# Design review: a nanobody against the regulatory protein zeste

Target sequence, zeste from Endopterygota (possibly a single domain): MDKDKSSAHYTEKEKMLLAQLIFEETAIENKKTGSTDLKEKAEAWERVTKKYTSQGLTPRTSKQLKKCWDNMKQR

Starting nanobody (VHH), 124 residues: QVQLQESGGGLVQTGGSLRLSCKASGRTSSIEALAWSRQAPGKQREFVASILTLTGKTYYSGSVKGRFTVSRDNAKETVYLQMNDLKPEDSAVYYCAARGLGNLNPDRDDYDYWGRGTQVTVSS

Predicted starting complex, target first:
Amino acid sequence: MDKDKSSAHYTEKEKMLLAQLIFEETAIENKKTGSTDLKEKAEAWERVTKKYTSQGLTPRTSKQLKKCWDNMKQR
Amino acid sequence: QVQLQESGGGLVQTGGSLRLSCKASGRTSSIEALAWSRQAPGKQREFVASILTLTGKTYYSGSVKGRFTVSRDNAKETVYLQMNDLKPEDSAVYYCAARGLGNLNPDRDDYDYWGRGTQVTVSS
């Protein structure tokens, strides 16, 4: 768990960026659980994290971005 | 609360060009994607093109790829569709659409807000 940064507020721009990067990676919302599918999902998250970090915003790990995405889906 | 207004439709000859505009107003800061769809009489509405507001990534249907270009003017909250090499089968009502941040569906033609449409007619 977690660092105080996990309670830090993501801005609306950060949430929009994350959503757009995930939209580009169809494997992330794939519910299949085969070993190839899980590997593709993990690789997709690494790409999302790399693209997110390259934008020069607050650096975030893949775990932090996954949590943000889960929270966004929990309306 | 996003309102979308299309303009620029009209009558054009086969092989010609036309540029559509869509102005977004209201709560535009939460718009994640802007898109164009079209519907010809007797046909289902079909996706044409879209653009993501932060990454700038564009998507096109196969029927228009290479002929149409979607672009966005960030300062004016306006999205454009440049249509080149027009064909009679491009004749349709063209709709502007927008996806808000709360719509997390990955389907590229699922949008929350729609304009009233503008008619494009391509004569042979």
């Amino acid at each position: 768990m977690d660092k105080d940064k996990s309670s830090a507020h993501y801005t609306e721009k950060e949430k929009m960026l994350l959503a757009q990067l995930i939209f580009e990676e169809t494997a992330i919302e794939n519910k299949k659980t085969g070993s190839t599918d899980l590997k593709e999902k993990a690789e997709a998250w690494e790409r999302v994290t790399k693209k997110y970090t390259s934008q020069g915003l607050t650096p975030r790990t893949s775990k932090q971005l996954k949590k943000c995405w889960d929270n966004m889906k929990q309306r | 609360q996003v309102q979308l207004q299309e303009s620029g439709g009209g009558l054009v000859q086969t092989g010609g060009s036309l540029r559509l505009s869509c102005k977004a107003s209201g709560r535009t800061s939460s718009i994640e994607a802007l898109a164009w769809s079209r519907q010809a009489p007797g046909k289902q509405r079909e996706f044409v093109a879209s653009i993501l507001t932060l990454t700038g990534k564009t998507y096109y249907s196969g029927s228009v790829k290479g002929r149409f270009t979607v672009s966005r003017d960030n300062a004016k909250e306006t999205v454009y569709l440049q249509m080149n090499d027009l064909k009679p089968e491009d004749s349709a009502v063209y709709y502007c659409a927008a996806r808000g941040l709360g719509n997390l569906n990955p389907d590229r033609d699922d949008y929350d807000y729609w304009g009233r449409g503008t008619q494009v007619t391509v004569s042979s």

Numbering runs sequentially along each chain and follows no antibody scheme. The site on the target is mostly helical, running from Glu12 to Thr26 and taking in Trp69, Met72, Lys73 and Arg75 near the C-terminus.

In the starting nanobody, Glu32 of CDR1 and Leu52, Thr53, Leu54 and Thr55 of CDR2 gather around the target's Gln20. Binder Lys57 and Tyr59 rest on target Glu24 and Phe23, respectively. From CDR3, Leu101 lies against target Lys15 and Met16, and Leu104 against target Trp69 and Met72.

Every structure and outcome here is a computer model's reading of the interface, and none is an experimental measurement. All substitutions are in the nanobody. Each mutant is made from and compared with the parent sequence, meaning the best design up to that point.

## 1. p.Glu32Leu

The CDR1 substitution p.Glu32Leu is predicted to be helpful. Glutamate lies against the target's Gln20 and makes a backbone hydrogen bond to it. Leucine keeps that bond and settles on target Met16, Ala19 and Phe23, while binder Ser30 gains a hydrogen bond to target Glu12. This greasy helix face probably suits a hydrocarbon side chain better than a carboxylate, which is costly to shield from water. The mutant becomes the parent sequence.

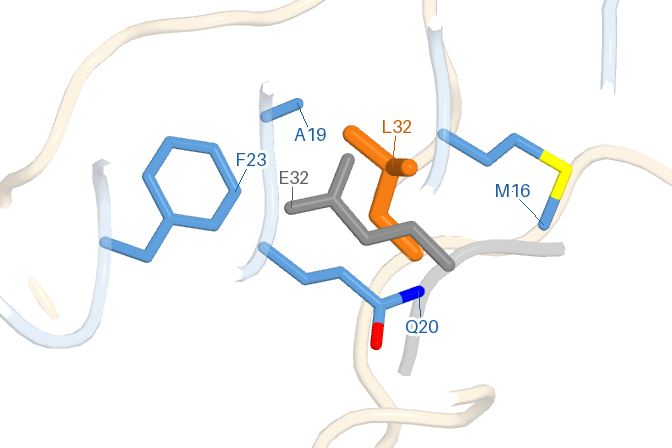
Close-up of p.Glu32Leu, with the old side chain in gray, the new one in orange, and target Met16, Ala19, Gln20 and Phe23 in blue. In every panel, a dashed line is a polar contact in that particular model; the discussion ignores those that don't recur across predictions.

## 2. p.Leu52Ala/p.Asp109Asn

Together, p.Leu52Ala in CDR2 and p.Asp109Asn in CDR3 are computed to be favorable. Leu52 touches target Gln20 and Phe23, whereas alanine reaches only Gln20. Position 109 has no lasting target contact with either side chain, and binder Pro106 loses its contact with target Glu29.

The contacts do not explain the gain. Relief of crowding and removal of a negative charge near an acidic site are both plausible, but neither substitution is tested alone. Both enter the parent sequence.

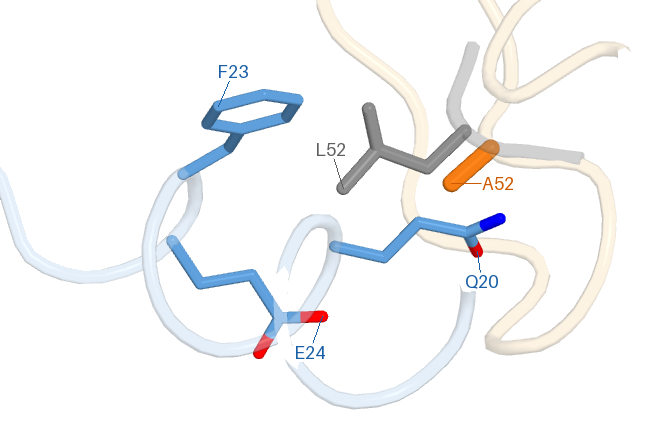
Close-up of p.Leu52Ala with target Gln20, Phe23 and Glu24.

## 3. p.Leu54Tyr

With p.Leu54Tyr in CDR2, the nanobody is predicted to bind far more weakly. Leucine nestles against target Met16, Leu17 and Gln20, and its backbone hydrogen-bonds to Gln20. The mutant cannot be placed reliably on the target, so tyrosine's contacts are unknown. A long, rigid ring may simply not fit where the compact aliphatic chain does. Leu54 stays.

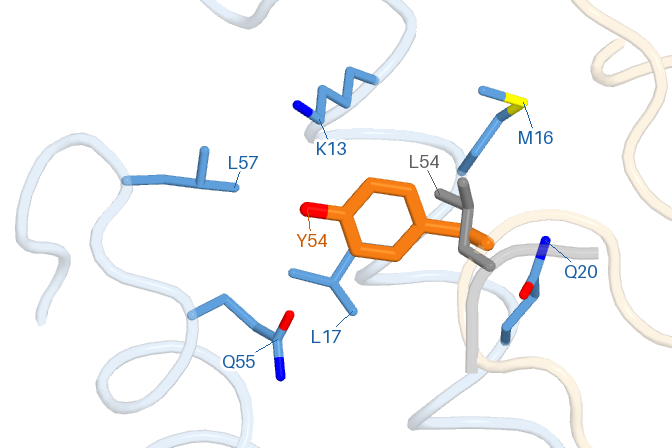
Close-up of p.Leu54Tyr with target residues including Lys13, Met16, Leu17 and Gln20.

## 4. p.Ser30Asp/p.Leu32Asn

The CDR1 pair p.Ser30Asp/p.Leu32Asn is computed to be strongly unfavorable. In the parent sequence, Ser30 only grazes target Glu12 and Met16, while Leu32 covers the nonpolar patch. No trustworthy binding arrangement emerges for the mutant. It brings an acid toward the target's Glu12 and gives up leucine's hydrophobic surface, but this result cannot apportion the loss. Neither substitution is kept.

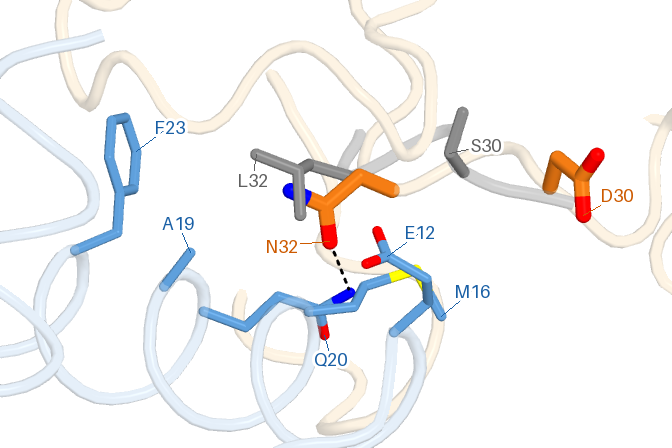
Close-up of p.Ser30Asp/p.Leu32Asn with target Glu12, Met16, Ala19, Gln20 and Phe23.

## 5. p.Leu32Asn/p.Leu54Ile

Combining p.Leu32Asn with p.Leu54Ile is predicted to be harmless, with no clear gain. Asn32 gives up leucine's contacts with target Met16, Ala19 and Phe23. It turns to target Gln20, adding a side-chain hydrogen bond to the backbone one, as amides readily do with each other. Ile54 reproduces the contacts of Leu54.

Elsewhere, binder Tyr59 meets target Phe23, binder Leu101 meets target Glu12, and binder Thr55 loses its hydrogen bond to target Glu24. The gains and losses appear to cancel, and the parent sequence is unchanged.

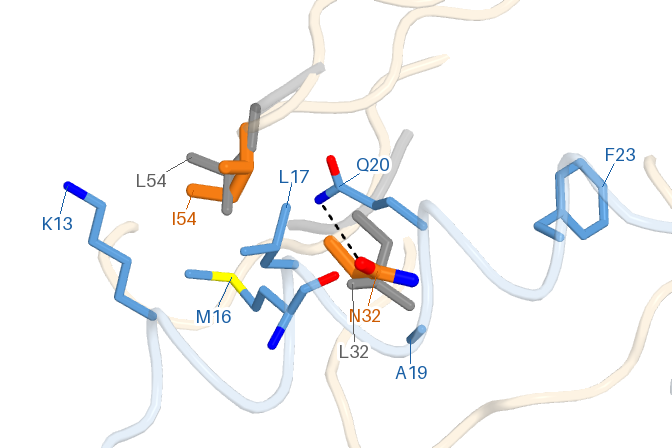
Close-up of p.Leu32Asn/p.Leu54Ile with target Met16, Leu17, Ala19, Gln20 and Phe23.

## 6. p.Ser30Asp/p.Leu32Asn/p.Leu54Ile

Much weaker binding is predicted for p.Ser30Asp/p.Leu32Asn/p.Leu54Ile. Asn32 and Ile54 make the same contacts as in mutant 5, and binder Tyr59 lies against target Phe23 and Glu24. Asp30 brushes target Met16 but, unlike serine, no longer touches Glu12.

Only position 30 differs from mutant 5, so aspartate accounts for the drop in this background. It might be avoiding the like charge of target Glu12, although so small a contact change explains the large effect poorly. The mutant is set aside.

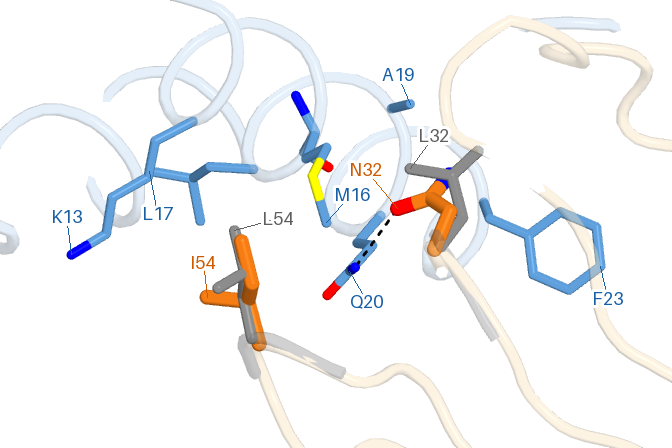
Close-up of p.Leu32Asn and p.Leu54Ile in this mutant, with target Met16, Leu17, Gln20 and Phe23.

## 7. p.Ser30Val

On its own, p.Ser30Val is predicted to be harmful. Valine skims target Glu12 and Met16 just as serine does, so the contacts offer no explanation. A branched, nonpolar side chain may be a poorer match for this lightly engaged edge of CDR1 than a small polar one. Serine is retained.

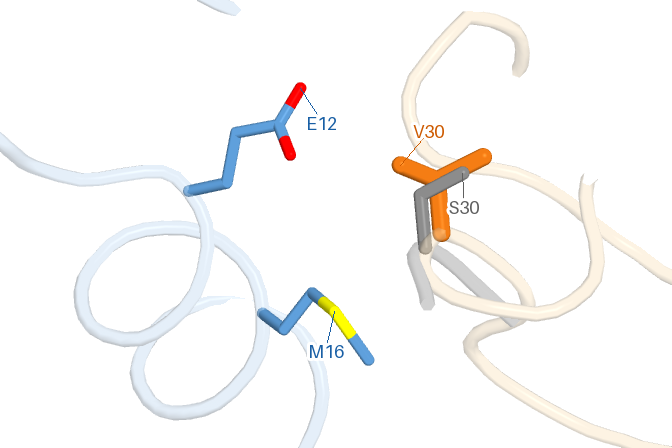
Close-up of p.Ser30Val with target Glu12 and Met16.

## 8. p.Leu32Phe

The substitution p.Leu32Phe is computed to be highly unfavorable. Phenylalanine covers target Met16, Ala19 and Phe23 as leucine does, and also presses on Gln20. However, both its own backbone hydrogen bond to Gln20 and the bond from binder Thr53 disappear. Binder Pro106 leaves target Phe23, Arg99 arrives there, and Tyr59 touches target Glu24.

The ring probably pushes the loops out of hydrogen-bonding position, a cost that extra packing does not repay. The parent sequence keeps Leu32.

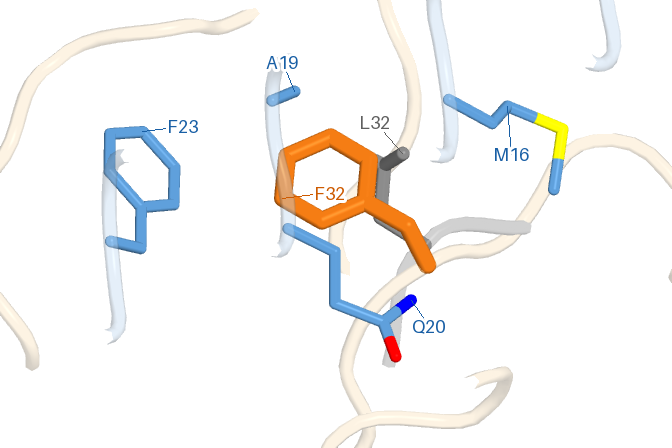
Close-up of p.Leu32Phe with target Met16, Ala19, Gln20 and Phe23.

## 9. p.Ser29Arg/p.Ala52Gln/p.Thr55Asn

The triple mutant p.Ser29Arg/p.Ala52Gln/p.Thr55Asn is predicted to be very harmful. In the parent sequence, Ser29 of CDR1 lightly touches target Glu12 and Met16, and Ala52 sits against target Gln20. Thr55 hydrogen-bonds to target Glu24 and, through its backbone, to Gln20.

The mutant has no dependable placement. Glutamine could crowd position 52, and asparagine could disturb the bonds at 55, but no single substitution can be blamed. None is carried forward.

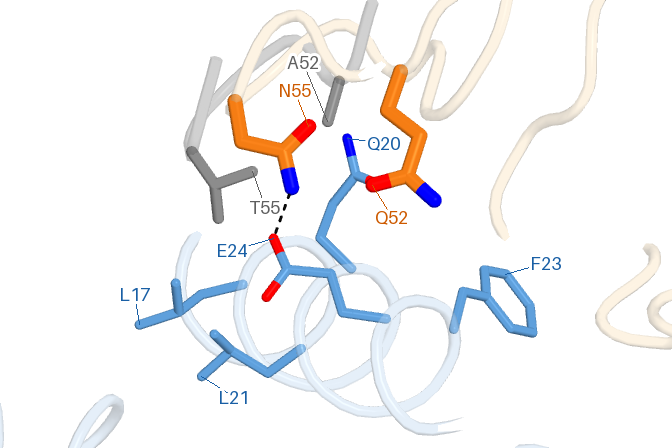
Close-up of p.Ala52Gln and p.Thr55Asn with target Leu17, Gln20, Leu21, Phe23 and Glu24.

## 10. p.Leu32Phe/p.Thr53Ile

For p.Leu32Phe/p.Thr53Ile, the prediction is far weaker binding. Leu32 and Thr53 both hydrogen-bond to target Gln20 in the parent sequence, and the mutant yields no credible complex. Isoleucine lacks threonine's hydroxyl and so cannot make its side-chain bond. Because Phe32 alone is already very damaging, the separate cost of Ile53 is unknown. Both are discarded.

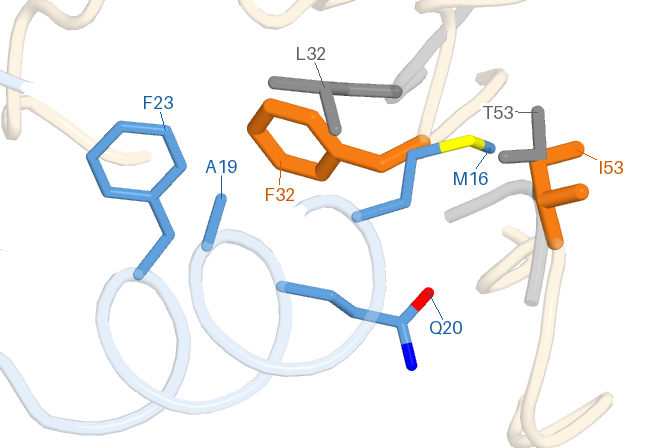
Close-up of p.Leu32Phe/p.Thr53Ile with target Met16, Ala19, Gln20 and Phe23.

## 11. p.Leu32Asn/p.Leu54Ile/p.Gly100Arg

A nanobody carrying p.Leu32Asn/p.Leu54Ile/p.Gly100Arg is predicted to bind more tightly. Asn32 again trades nonpolar packing for an extra hydrogen bond to target Gln20, Ile54 preserves leucine's contacts, and binder Tyr59 gains target Phe23.

Comparison with mutant 5 points to Arg100 in CDR3 as the difference, yet neither glycine nor arginine holds a persistent target contact there. Replacing glycine may stiffen the loop, or the positive charge may complement the acidic site from a distance. All three substitutions join the parent sequence.

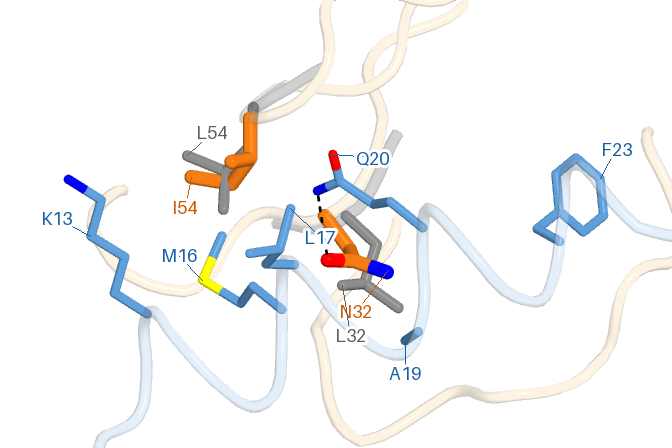
Close-up of p.Leu32Asn and p.Leu54Ile in this mutant, with target Met16, Leu17, Ala19, Gln20 and Phe23.

## 12. p.Ser30Asp/p.Ala33Met

In CDR1, p.Ser30Asp/p.Ala33Met is computed to be favorable. Ala33 makes no consistent target contact, while the longer, flexible methionine reaches the ring of target Phe23. Ser30, which now rests on target Glu12, gives way to an aspartate that puts two negative charges close together.

Methionine's packing may outweigh that repulsion, or the Arg100 background may accommodate aspartate better than mutant 6 does. Neither substitution is isolated here, so the gain belongs to the pair, which is carried forward.

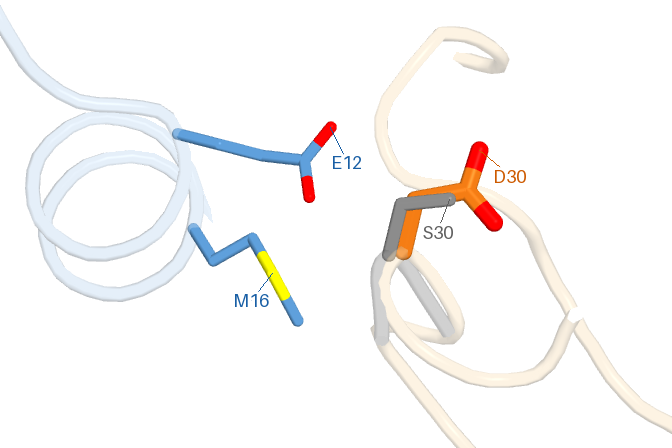
Close-up of p.Ser30Asp with target Glu12 and Met16.

## 13. p.Arg108Pro

The CDR3 substitution p.Arg108Pro is predicted to be harmless. Arginine lies against target Phe23 and hydrogen-bonds to its backbone, while proline has no sustained target contact. Those interactions seem dispensable, perhaps because binder Met33 and Tyr59 also cover Phe23 in the parent sequence. With nothing gained, Arg108 stays.

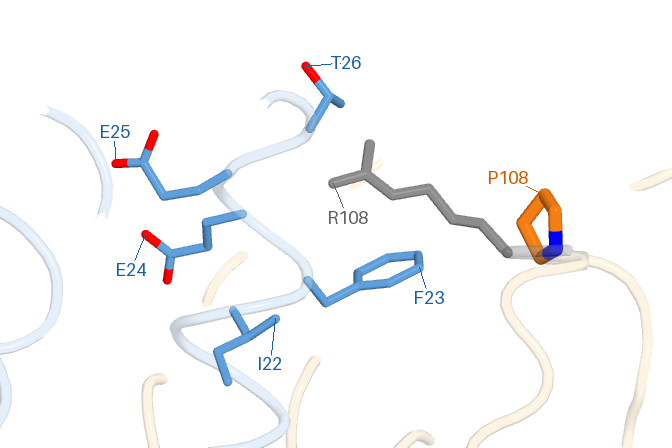
Close-up of p.Arg108Pro with target Ile22, Phe23, Glu24, Glu25 and Thr26.

## 14. p.Asp110Ser

Little change is computed for p.Asp110Ser in CDR3. Neither side chain engages the target steadily, which fits the neutral outcome and suggests that removing a negative charge is not enough in itself. The parent sequence keeps aspartate.

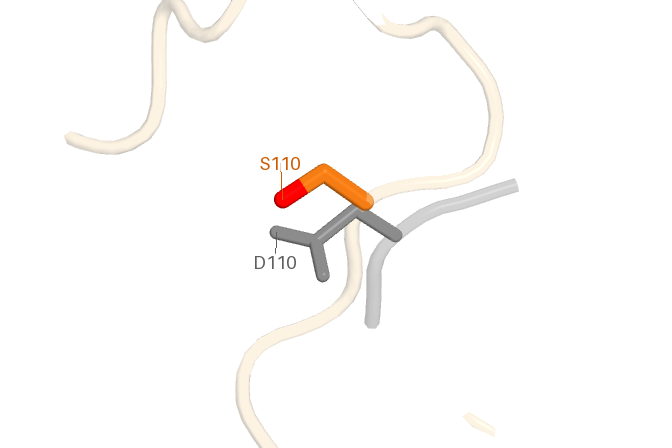
Close-up of p.Asp110Ser, with no target residue near enough to be drawn.

## 15. p.Ile31Gln/p.Leu104Gln

The pair p.Ile31Gln/p.Leu104Gln is predicted to be harmful. At position 31 in CDR1, either residue just brushes target Met16. In CDR3, Leu104 spans target Trp69, Met72 and Lys73, but glutamine retains only Trp69. A polar amide on this largely hydrophobic patch is the likelier cause, though an effect of Gln31 cannot be excluded. Neither is adopted.

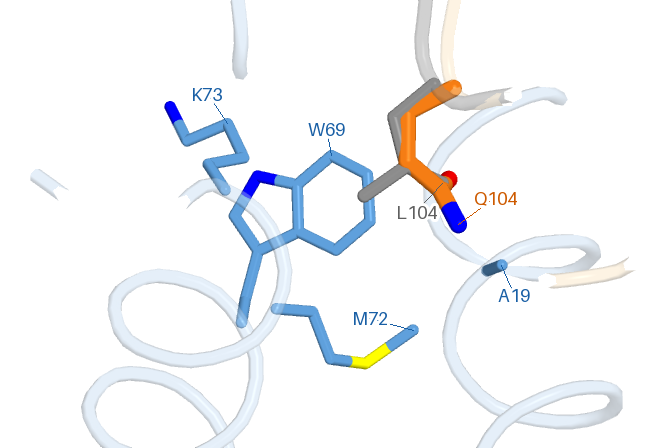
Close-up of p.Leu104Gln with target Ala19, Trp69, Met72 and Lys73.

## 16. p.Gly102Ser

In CDR3, p.Gly102Ser is computed to be about neutral. Glycine makes glancing contact with target Arg75, and serine makes none that lasts. So marginal a contact probably contributes little, and the parent sequence stands.

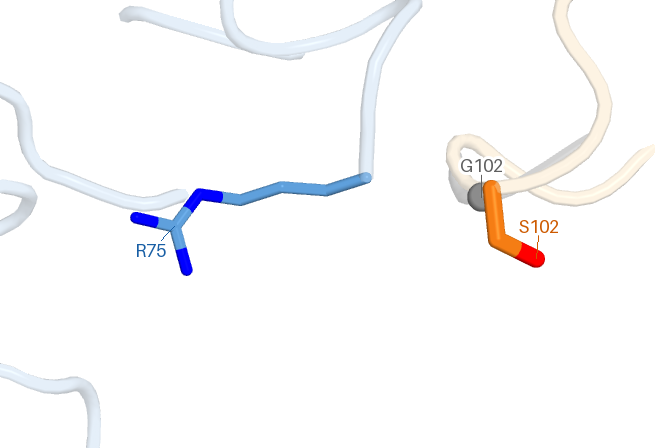
Close-up of p.Gly102Ser with target Arg75.

## The resulting design

The best design overall is mutant 12: QVQLQESGGGLVQTGGSLRLSCKASGRTSDINMLAWSRQAPGKQREFVASIATITGKTYYSGSVKGRFTVSRDNAKETVYLQMNDLKPEDSAVYYCAARRLGNLNPDRNDYDYWGRGTQVTVSS

It differs from the start by p.Ser30Asp/p.Glu32Asn/p.Ala33Met/p.Leu52Ala/p.Leu54Ile/p.Gly100Arg/p.Asp109Asn. It is predicted to bind much more tightly, although confidence in its modelled interface is only moderate.

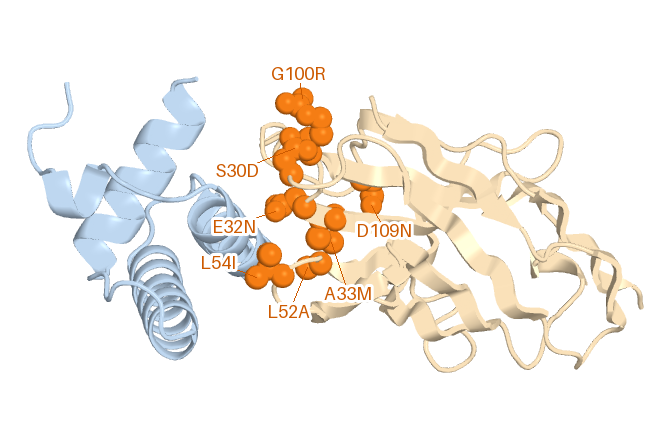
The whole final complex, with the target in pale blue, the binder in pale orange, and side chains that differ from the start as orange spheres.

## What this target wants from a binder

The predictions favor an interface centered on the target's Gln20, held by the backbones of binder positions 32, 54 and 55 and the side chains of Asn32 and Thr53. Position 32 suits leucine for packing or, alongside Ile54, asparagine for hydrogen bonding. Position 54 suits leucine or isoleucine against target Met16 and Leu17, and a small alanine suffices at 52.

Around this center, the predictions favor nonpolar cover: binder Met33 and Tyr59 on target Phe23, Leu101 on target Lys15 and Met16, and Leu104 on target Trp69, Met72 and Lys73. They also favor Arg100, for reasons the contacts leave open. Binder positions 102, 108 and 110 tolerate the substitutions tried.

They disfavor aromatic rings at 32 and 54, valine at 30 and, less certainly, a polar side chain at 104. Aspartate at 30, beside the target's Glu12, calls for caution, since it appears in the best design but is strongly unfavorable in the only comparison that isolates it.